# A nanobody against a DUF3515 protein from Nocardioides

The starting design is a 118-residue nanobody that lies along a helix of a DUF3515 domain-containing protein from Nocardioides, gripping it with CDR3 and one face of its framework. The structures and all the changes in binding described here come from computation, not experiment.

Target: MGPALVGCGGGDGGDGGGPVEVEAPDLAGADAAACASLLDDLPATLAGQEAREVSPGSAPAAAWGDPALVLTCGVAEPAGLDEFASCQVVDGVDWFVPPEQLDDPGGDVLMTTIGTRPRVSLLVPADLRGPTSSTALVELADPVKDDLEKVDRCG

Starting nanobody: QVQLQESGGGLVQAGGSLRLSCAASGSTSSIKFMGWYRQAPGKEREFVAAISRGGKTFYADSVKGRFTISRDNAKNTVYLQMNSLKPEDTAVYYCAVWLYSNAVFPYWGQGTQVTVSS

Numbering is sequential along each chain, not an antibody scheme. The nanobody's F33, A50 and W98 gather around the target's P131, at the start of the helix, and W98 also hydrogen-bonds to target S134. Framework residues Y37 and F47 meet target T135, while E44 sits near a like charge, target D142.

In CDR3, A103 lies against the target's R129 and makes a backbone hydrogen bond with G130. The nanobody's V104 touches target L102, V109 and M111, and its F105 settles among target Q88, V90, V97, M111 and L137. Each step makes one or more swaps in the parent sequence, the best design so far, and is compared with it.

## The target's R129–P131 stretch

Step 1, F33Y+A103E, is predicted to stabilize the complex. The tyrosine covers the target's G130 and P131 as the phenylalanine did, and the glutamate keeps alanine's contacts with R129 and G130, while the nanobody's Y37 loses a hydrogen bond to the P131 backbone. An acid beside an arginine could help, but no salt bridge appears and neither swap can take sole credit. Both enter the parent sequence.

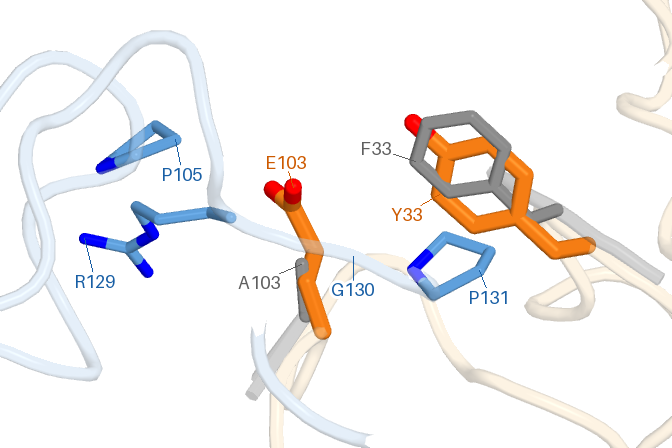
F33Y+A103E near target R129, G130 and P131, with old side chains in gray, new ones in orange and target residues in blue. Each close-up shows one of several predicted models, with close polar atoms joined by dashes; the discussion ignores those that don't recur across predictions.

Step 2 tries Y33N, which is expected to give a much weaker binder. The nanobody adopts a different pose, with the asparagine against target P105 instead of G130 and P131. A small polar side chain probably cannot replace the broad surface a ring offers to glycine and proline. The tyrosine stays.

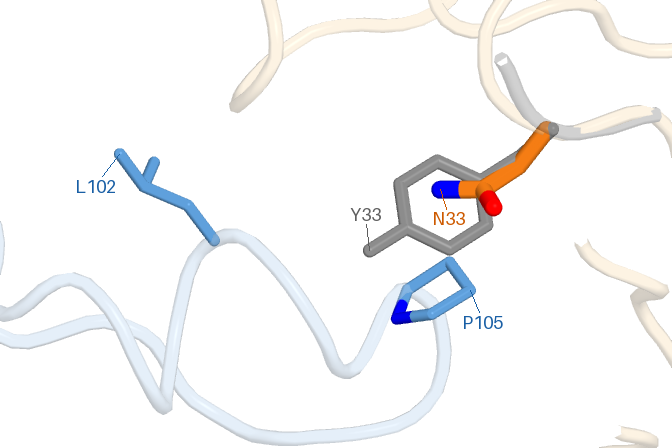
Y33N near target L102 and P105, with the old binder laid onto the new pose.

E103D, in step 3, is predicted to stabilize the complex. The aspartate keeps the glutamate's contacts and adds a salt bridge with target R129, presumably because the shorter side chain places its carboxylate better. Nearby, the nanobody's F105 gains contact with target W95 and M111, while V104 lets go of M111. The parent sequence now carries Y33 and D103.

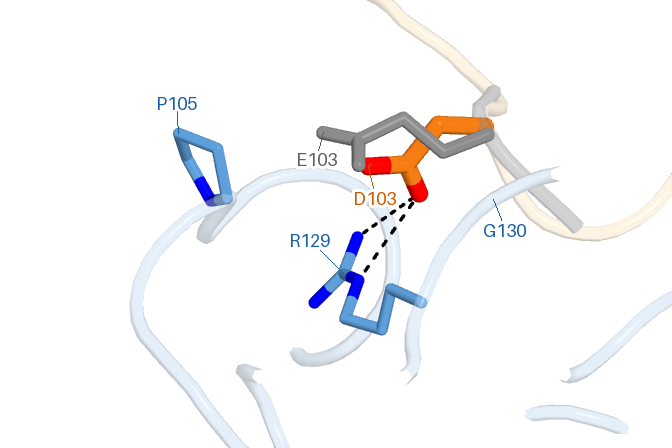
E103D beside target P105, R129 and G130.

## CDR3 against the helix and strands

With P106T, step 4 is expected to yield a weaker binder. The proline only grazes target S134, whereas the threonine hydrogen-bonds to it. However, the nanobody's R45 loses touch with target V138, and its V104 with target L102. Proline may be holding the loop in a shape worth more than the new bond, and it is retained.

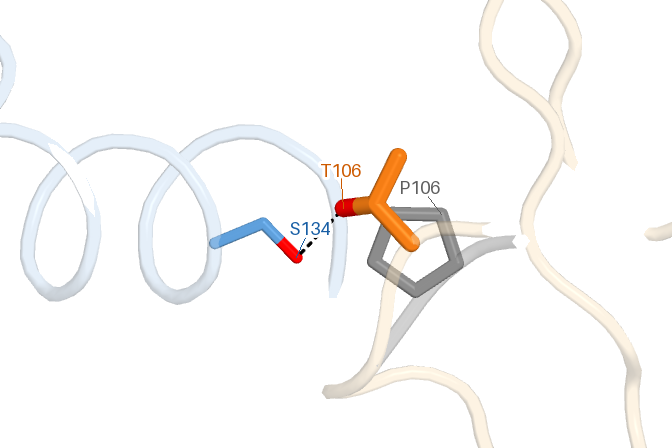
P106T next to target S134.

Step 5, D103S+F105L, is predicted to destabilize the complex severely. Serine gives up the salt bridge with target R129. Leucine still touches target Q88, V90 and L137 and picks up S134, but no longer reaches W95, V97 or M111. Small gains by the nanobody's F47, W98 and V104 apparently do not make up for this. Either swap could be costly, and neither is kept.

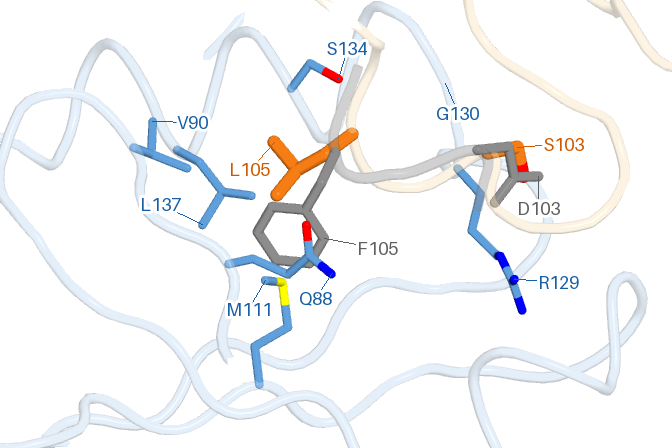
D103S+F105L among target Q88, V90, M111, R129 and L137.

In step 6, W98I is expected to make a far weaker binder. It cannot be placed on the target with confidence, so its contacts are unknown. The tryptophan spans target G130, P131 and S134 and hydrogen-bonds to the serine. Isoleucine has neither the flat surface nor a polar group, which likely explains the loss.

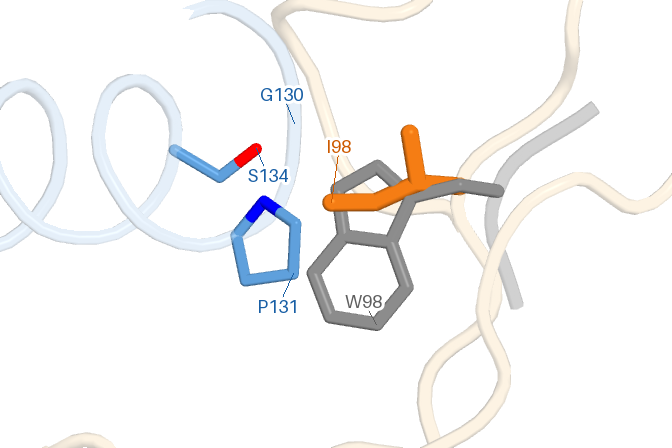
W98I laid onto the earlier design's pose, beside target G130, P131 and S134.

## CDR1 and the edge of CDR3

Y33L, the swap in step 7, is predicted to destabilize the complex greatly. The pose shifts, and the leucine meets target P105 instead of G130 and P131. Framework contacts suffer too: R45 loses its salt bridge with target D91, and both R45 and W108 leave target V138. Hydrophobicity alone does not seem to satisfy this position, and Y33 remains.

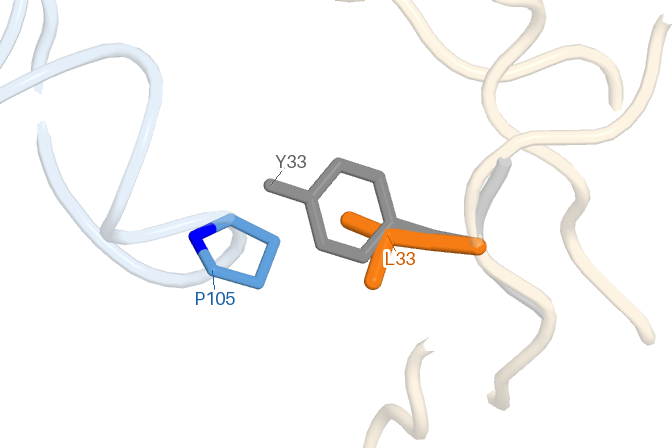
Y33L near target P105, with the old binder laid onto the new pose.

Step 8 introduces S101D and leaves predicted binding essentially unchanged. Serine and aspartate alike only brush the target's L102 and D103. Even an added charge near that target aspartate has little effect, probably because the side chain is so peripheral. The parent sequence keeps its serine.

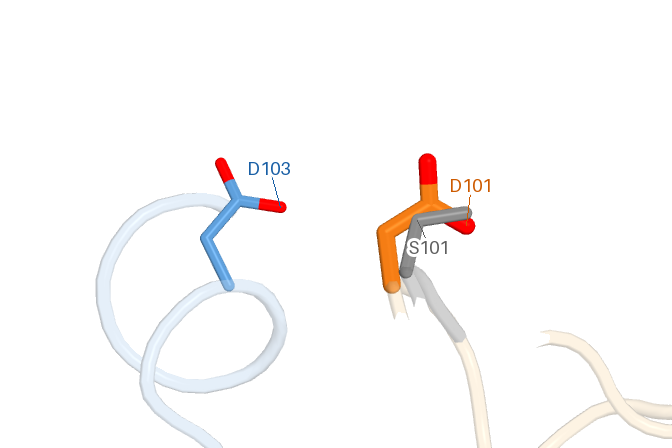
S101D near the target's D103.

## CDR3 between R129 and the hydrophobic pocket

D103S+F105Y, in step 9, is expected to be a much weaker binder. The serine hydrogen-bonds to target R129 in place of the salt bridge. Like the earlier leucine, the tyrosine picks up target S134 and misses W95, V97 and M111, and framework contacts with target T135 and V138 are also lost. The hydroxyl may be unwelcome in a largely nonpolar pocket, although its cost cannot be separated from the serine's. Both swaps are dropped.

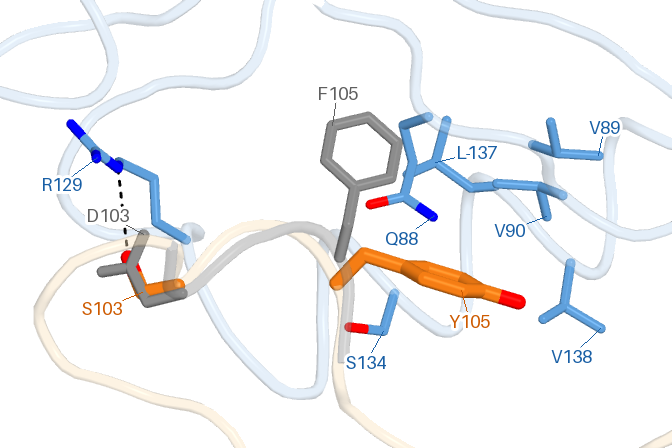
D103S+F105Y with target Q88, V90, R129, S134 and L137.

For step 10, D103G+F105W, the prediction is a sharply destabilized complex. No reliable arrangement of the two proteins emerges. Glycine removes the charge facing target R129 and may loosen the loop, while tryptophan could be too large for the phenylalanine's pocket. Which matters more is unresolved, and the parent sequence stands.

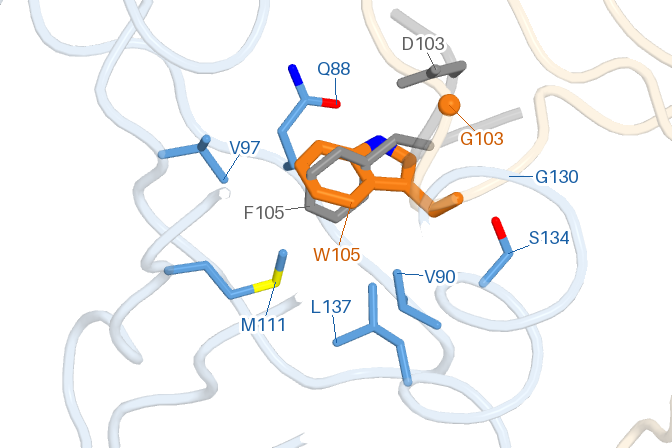
D103G+F105W laid onto the earlier design's pose, near target V90, V97, M111, G130 and L137.

Step 11 makes S101P, and a far weaker binder is expected. The serine hardly engages the target, yet with proline the nanobody docks differently, and this residue's backbone hydrogen-bonds to target Q88. Since aspartate is tolerated here, the likely problem is the restriction proline puts on the CDR3 backbone. S101 stays.

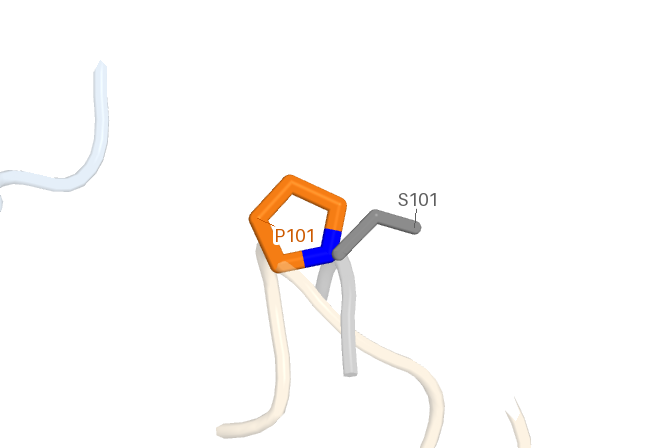
S101P with the old binder laid onto the new pose, where no target residue is close enough to be drawn.

D103A, in step 12, is predicted to destabilize the complex. Alanine keeps the contact with target R129 and the backbone bond to G130, but cannot form the salt bridge. The nanobody's F105 also trades target W95 for L102, and its P106 moves against S134. This single swap supports a real contribution from the aspartate, which is kept. The drop is smaller than with the double swaps at 103 and 105, hinting that replacing the phenylalanine has its own cost.

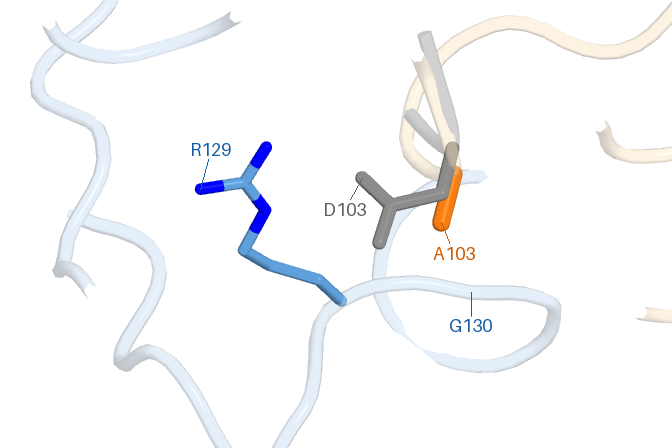
D103A beside target R129 and G130.

## CDR1 over G130 and P131

Step 13, Y33A, is expected to produce a weaker binder. Alanine still touches target P131 but falls short of G130. Elsewhere, target M111 passes from the nanobody's F105 to V104, and W108 loses target V138. Reduced coverage is a plausible cause, though these contacts do not explain why alanine is less disruptive than leucine. The swap is set aside.

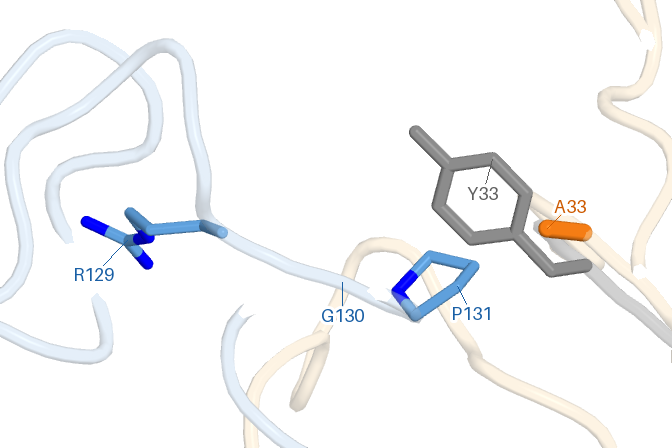
Y33A near target R129, G130 and P131.

Step 14 returns to Y33N, now with D103 in the nanobody, and it is predicted to destabilize the complex. This time the pose holds, and the asparagine touches target P131 while missing G130. The penalty is milder than in step 2, perhaps because the salt bridge helps keep the nanobody in place. Tyrosine is again retained.

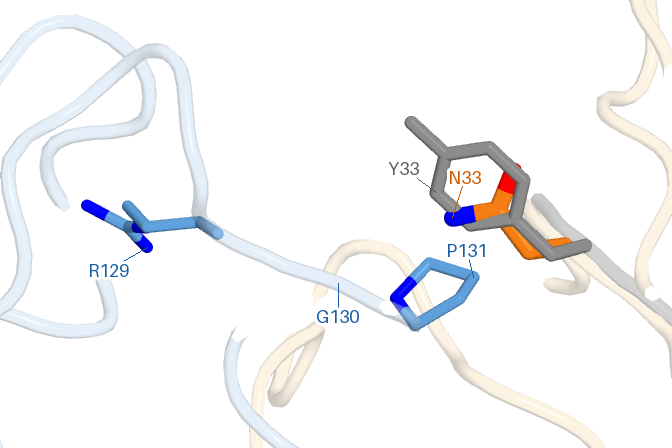
Y33N beside target R129, G130 and P131.

With Y33Q+V104I in step 15, the complex is predicted to be about as stable as before. Glutamine also reaches only target P131. Isoleucine keeps valine's contacts with target L102 and R129 and its backbone bond to S134, and adds V109 and M111. Meanwhile, the nanobody's F105 loses target W95, and Y37 loses a bond to the T135 backbone. The larger residue at 104 may offset a loss at 33, or both swaps may be neutral. Neither is carried forward.

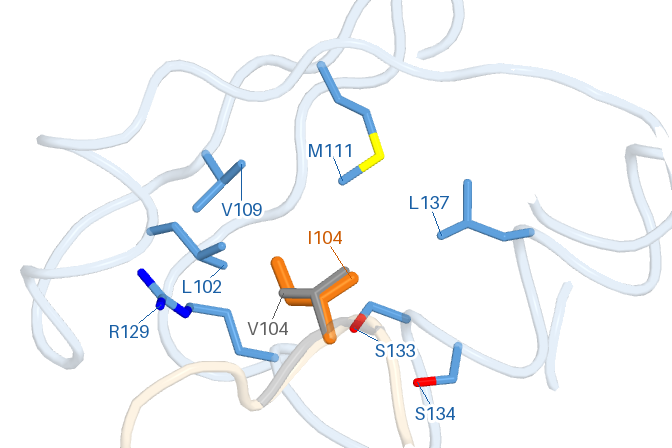
V104I among target L102, V109, M111, R129 and S134.

## CDR3 around S134 and R129

W98D+V104K, in step 16, is expected to be a drastically weaker binder. The model finds no convincing way to dock it. Aspartate removes the ring covering target G130 and P131, and lysine brings a positive charge to a spot bordered by target L102 and R129. Either could be responsible, and both are discarded.

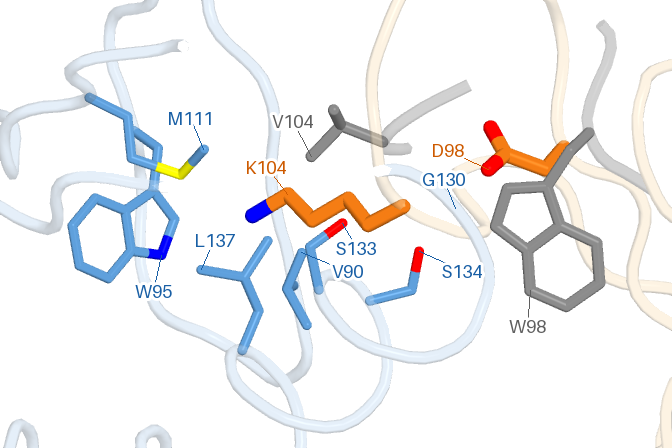
W98D+V104K laid onto the earlier design's pose, near target M111, G130, S134 and L137.

Step 17, W98Y+V104W, is predicted to destabilize the complex heavily. Its placement is also too uncertain to give contacts. Tyrosine may not reproduce the fit of W98 against target P131 and S134, and tryptophan may overfill the space that valine occupies. The two effects cannot be separated, and the parent sequence is unchanged.

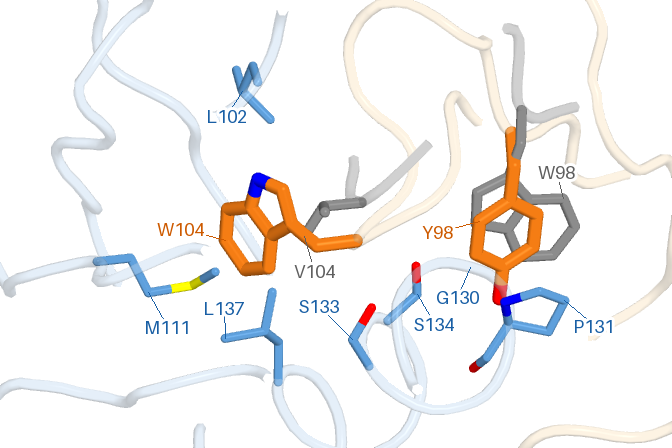
W98Y+V104W laid onto the earlier design's pose, near target L102, M111, P131 and S134.

In step 18, D103P is expected to give a much weaker binder. Proline preserves the contact with target R129 and the backbone bond with G130 but loses the salt bridge, and the nanobody's V104 moves from target L102 to M111. Alanine loses the same bridge at less cost, so proline probably also strains the loop. The aspartate stays.

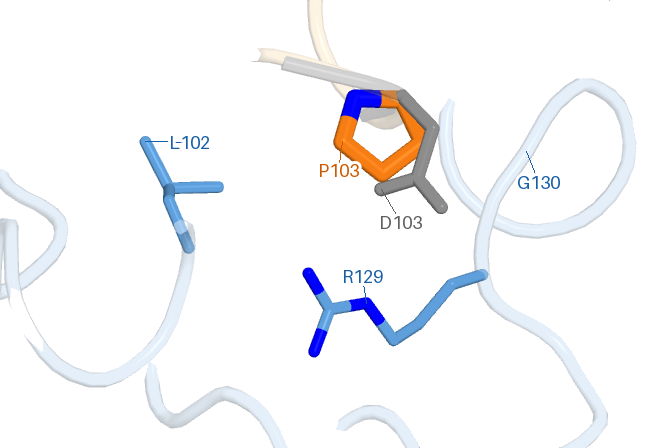
D103P near target L102, R129 and G130.

## The resulting complex

The best design is the one from step 3, which differs from the start by F33Y+A103D. It is expected to be a much stronger binder than the starting nanobody, and its interface is modelled with confidence.

Final nanobody: QVQLQESGGGLVQAGGSLRLSCAASGSTSSIKYMGWYRQAPGKEREFVAAISRGGKTFYADSVKGRFTISRDNAKNTVYLQMNSLKPEDTAVYYCAVWLYSNDVFPYWGQGTQVTVSS

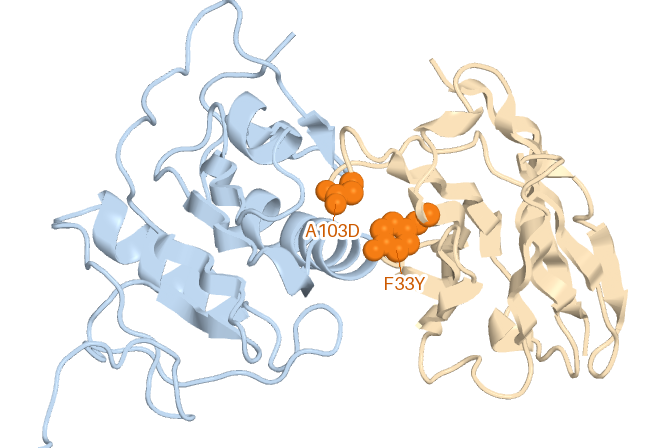
The whole final complex, with the target in pale blue, the binder in pale orange and the side chains that differ from the start as orange spheres.

## What the target wants from a binder

The predictions favor a short acid at nanobody position 103, where aspartate forms a salt bridge with target R129 and outperforms glutamate, alanine and proline. Over target G130 and P131 they favor flat rings: tryptophan at 98, which also bonds to S134, and tyrosine at 33. Glutamine at 33 holds level, but is seen only alongside V104I.

Toward the target's strands, the favored residues are a modest branched hydrophobe at 104 and phenylalanine at 105, which reaches target V90, W95, V97, M111 and L137. The evidence at both positions comes from paired swaps, so it is less direct. The framework completes the modelled interface, with Y37 and F47 on target T135, R45 paired with D91, and R45 and W108 against V138.

The predictions disfavor replacing W98, putting alanine, asparagine or leucine at 33, adding proline at 101 or 103, and exchanging the proline at 106 for threonine. A new hydrogen bond appears to be worth little if it disturbs the way CDR3 sits on the target.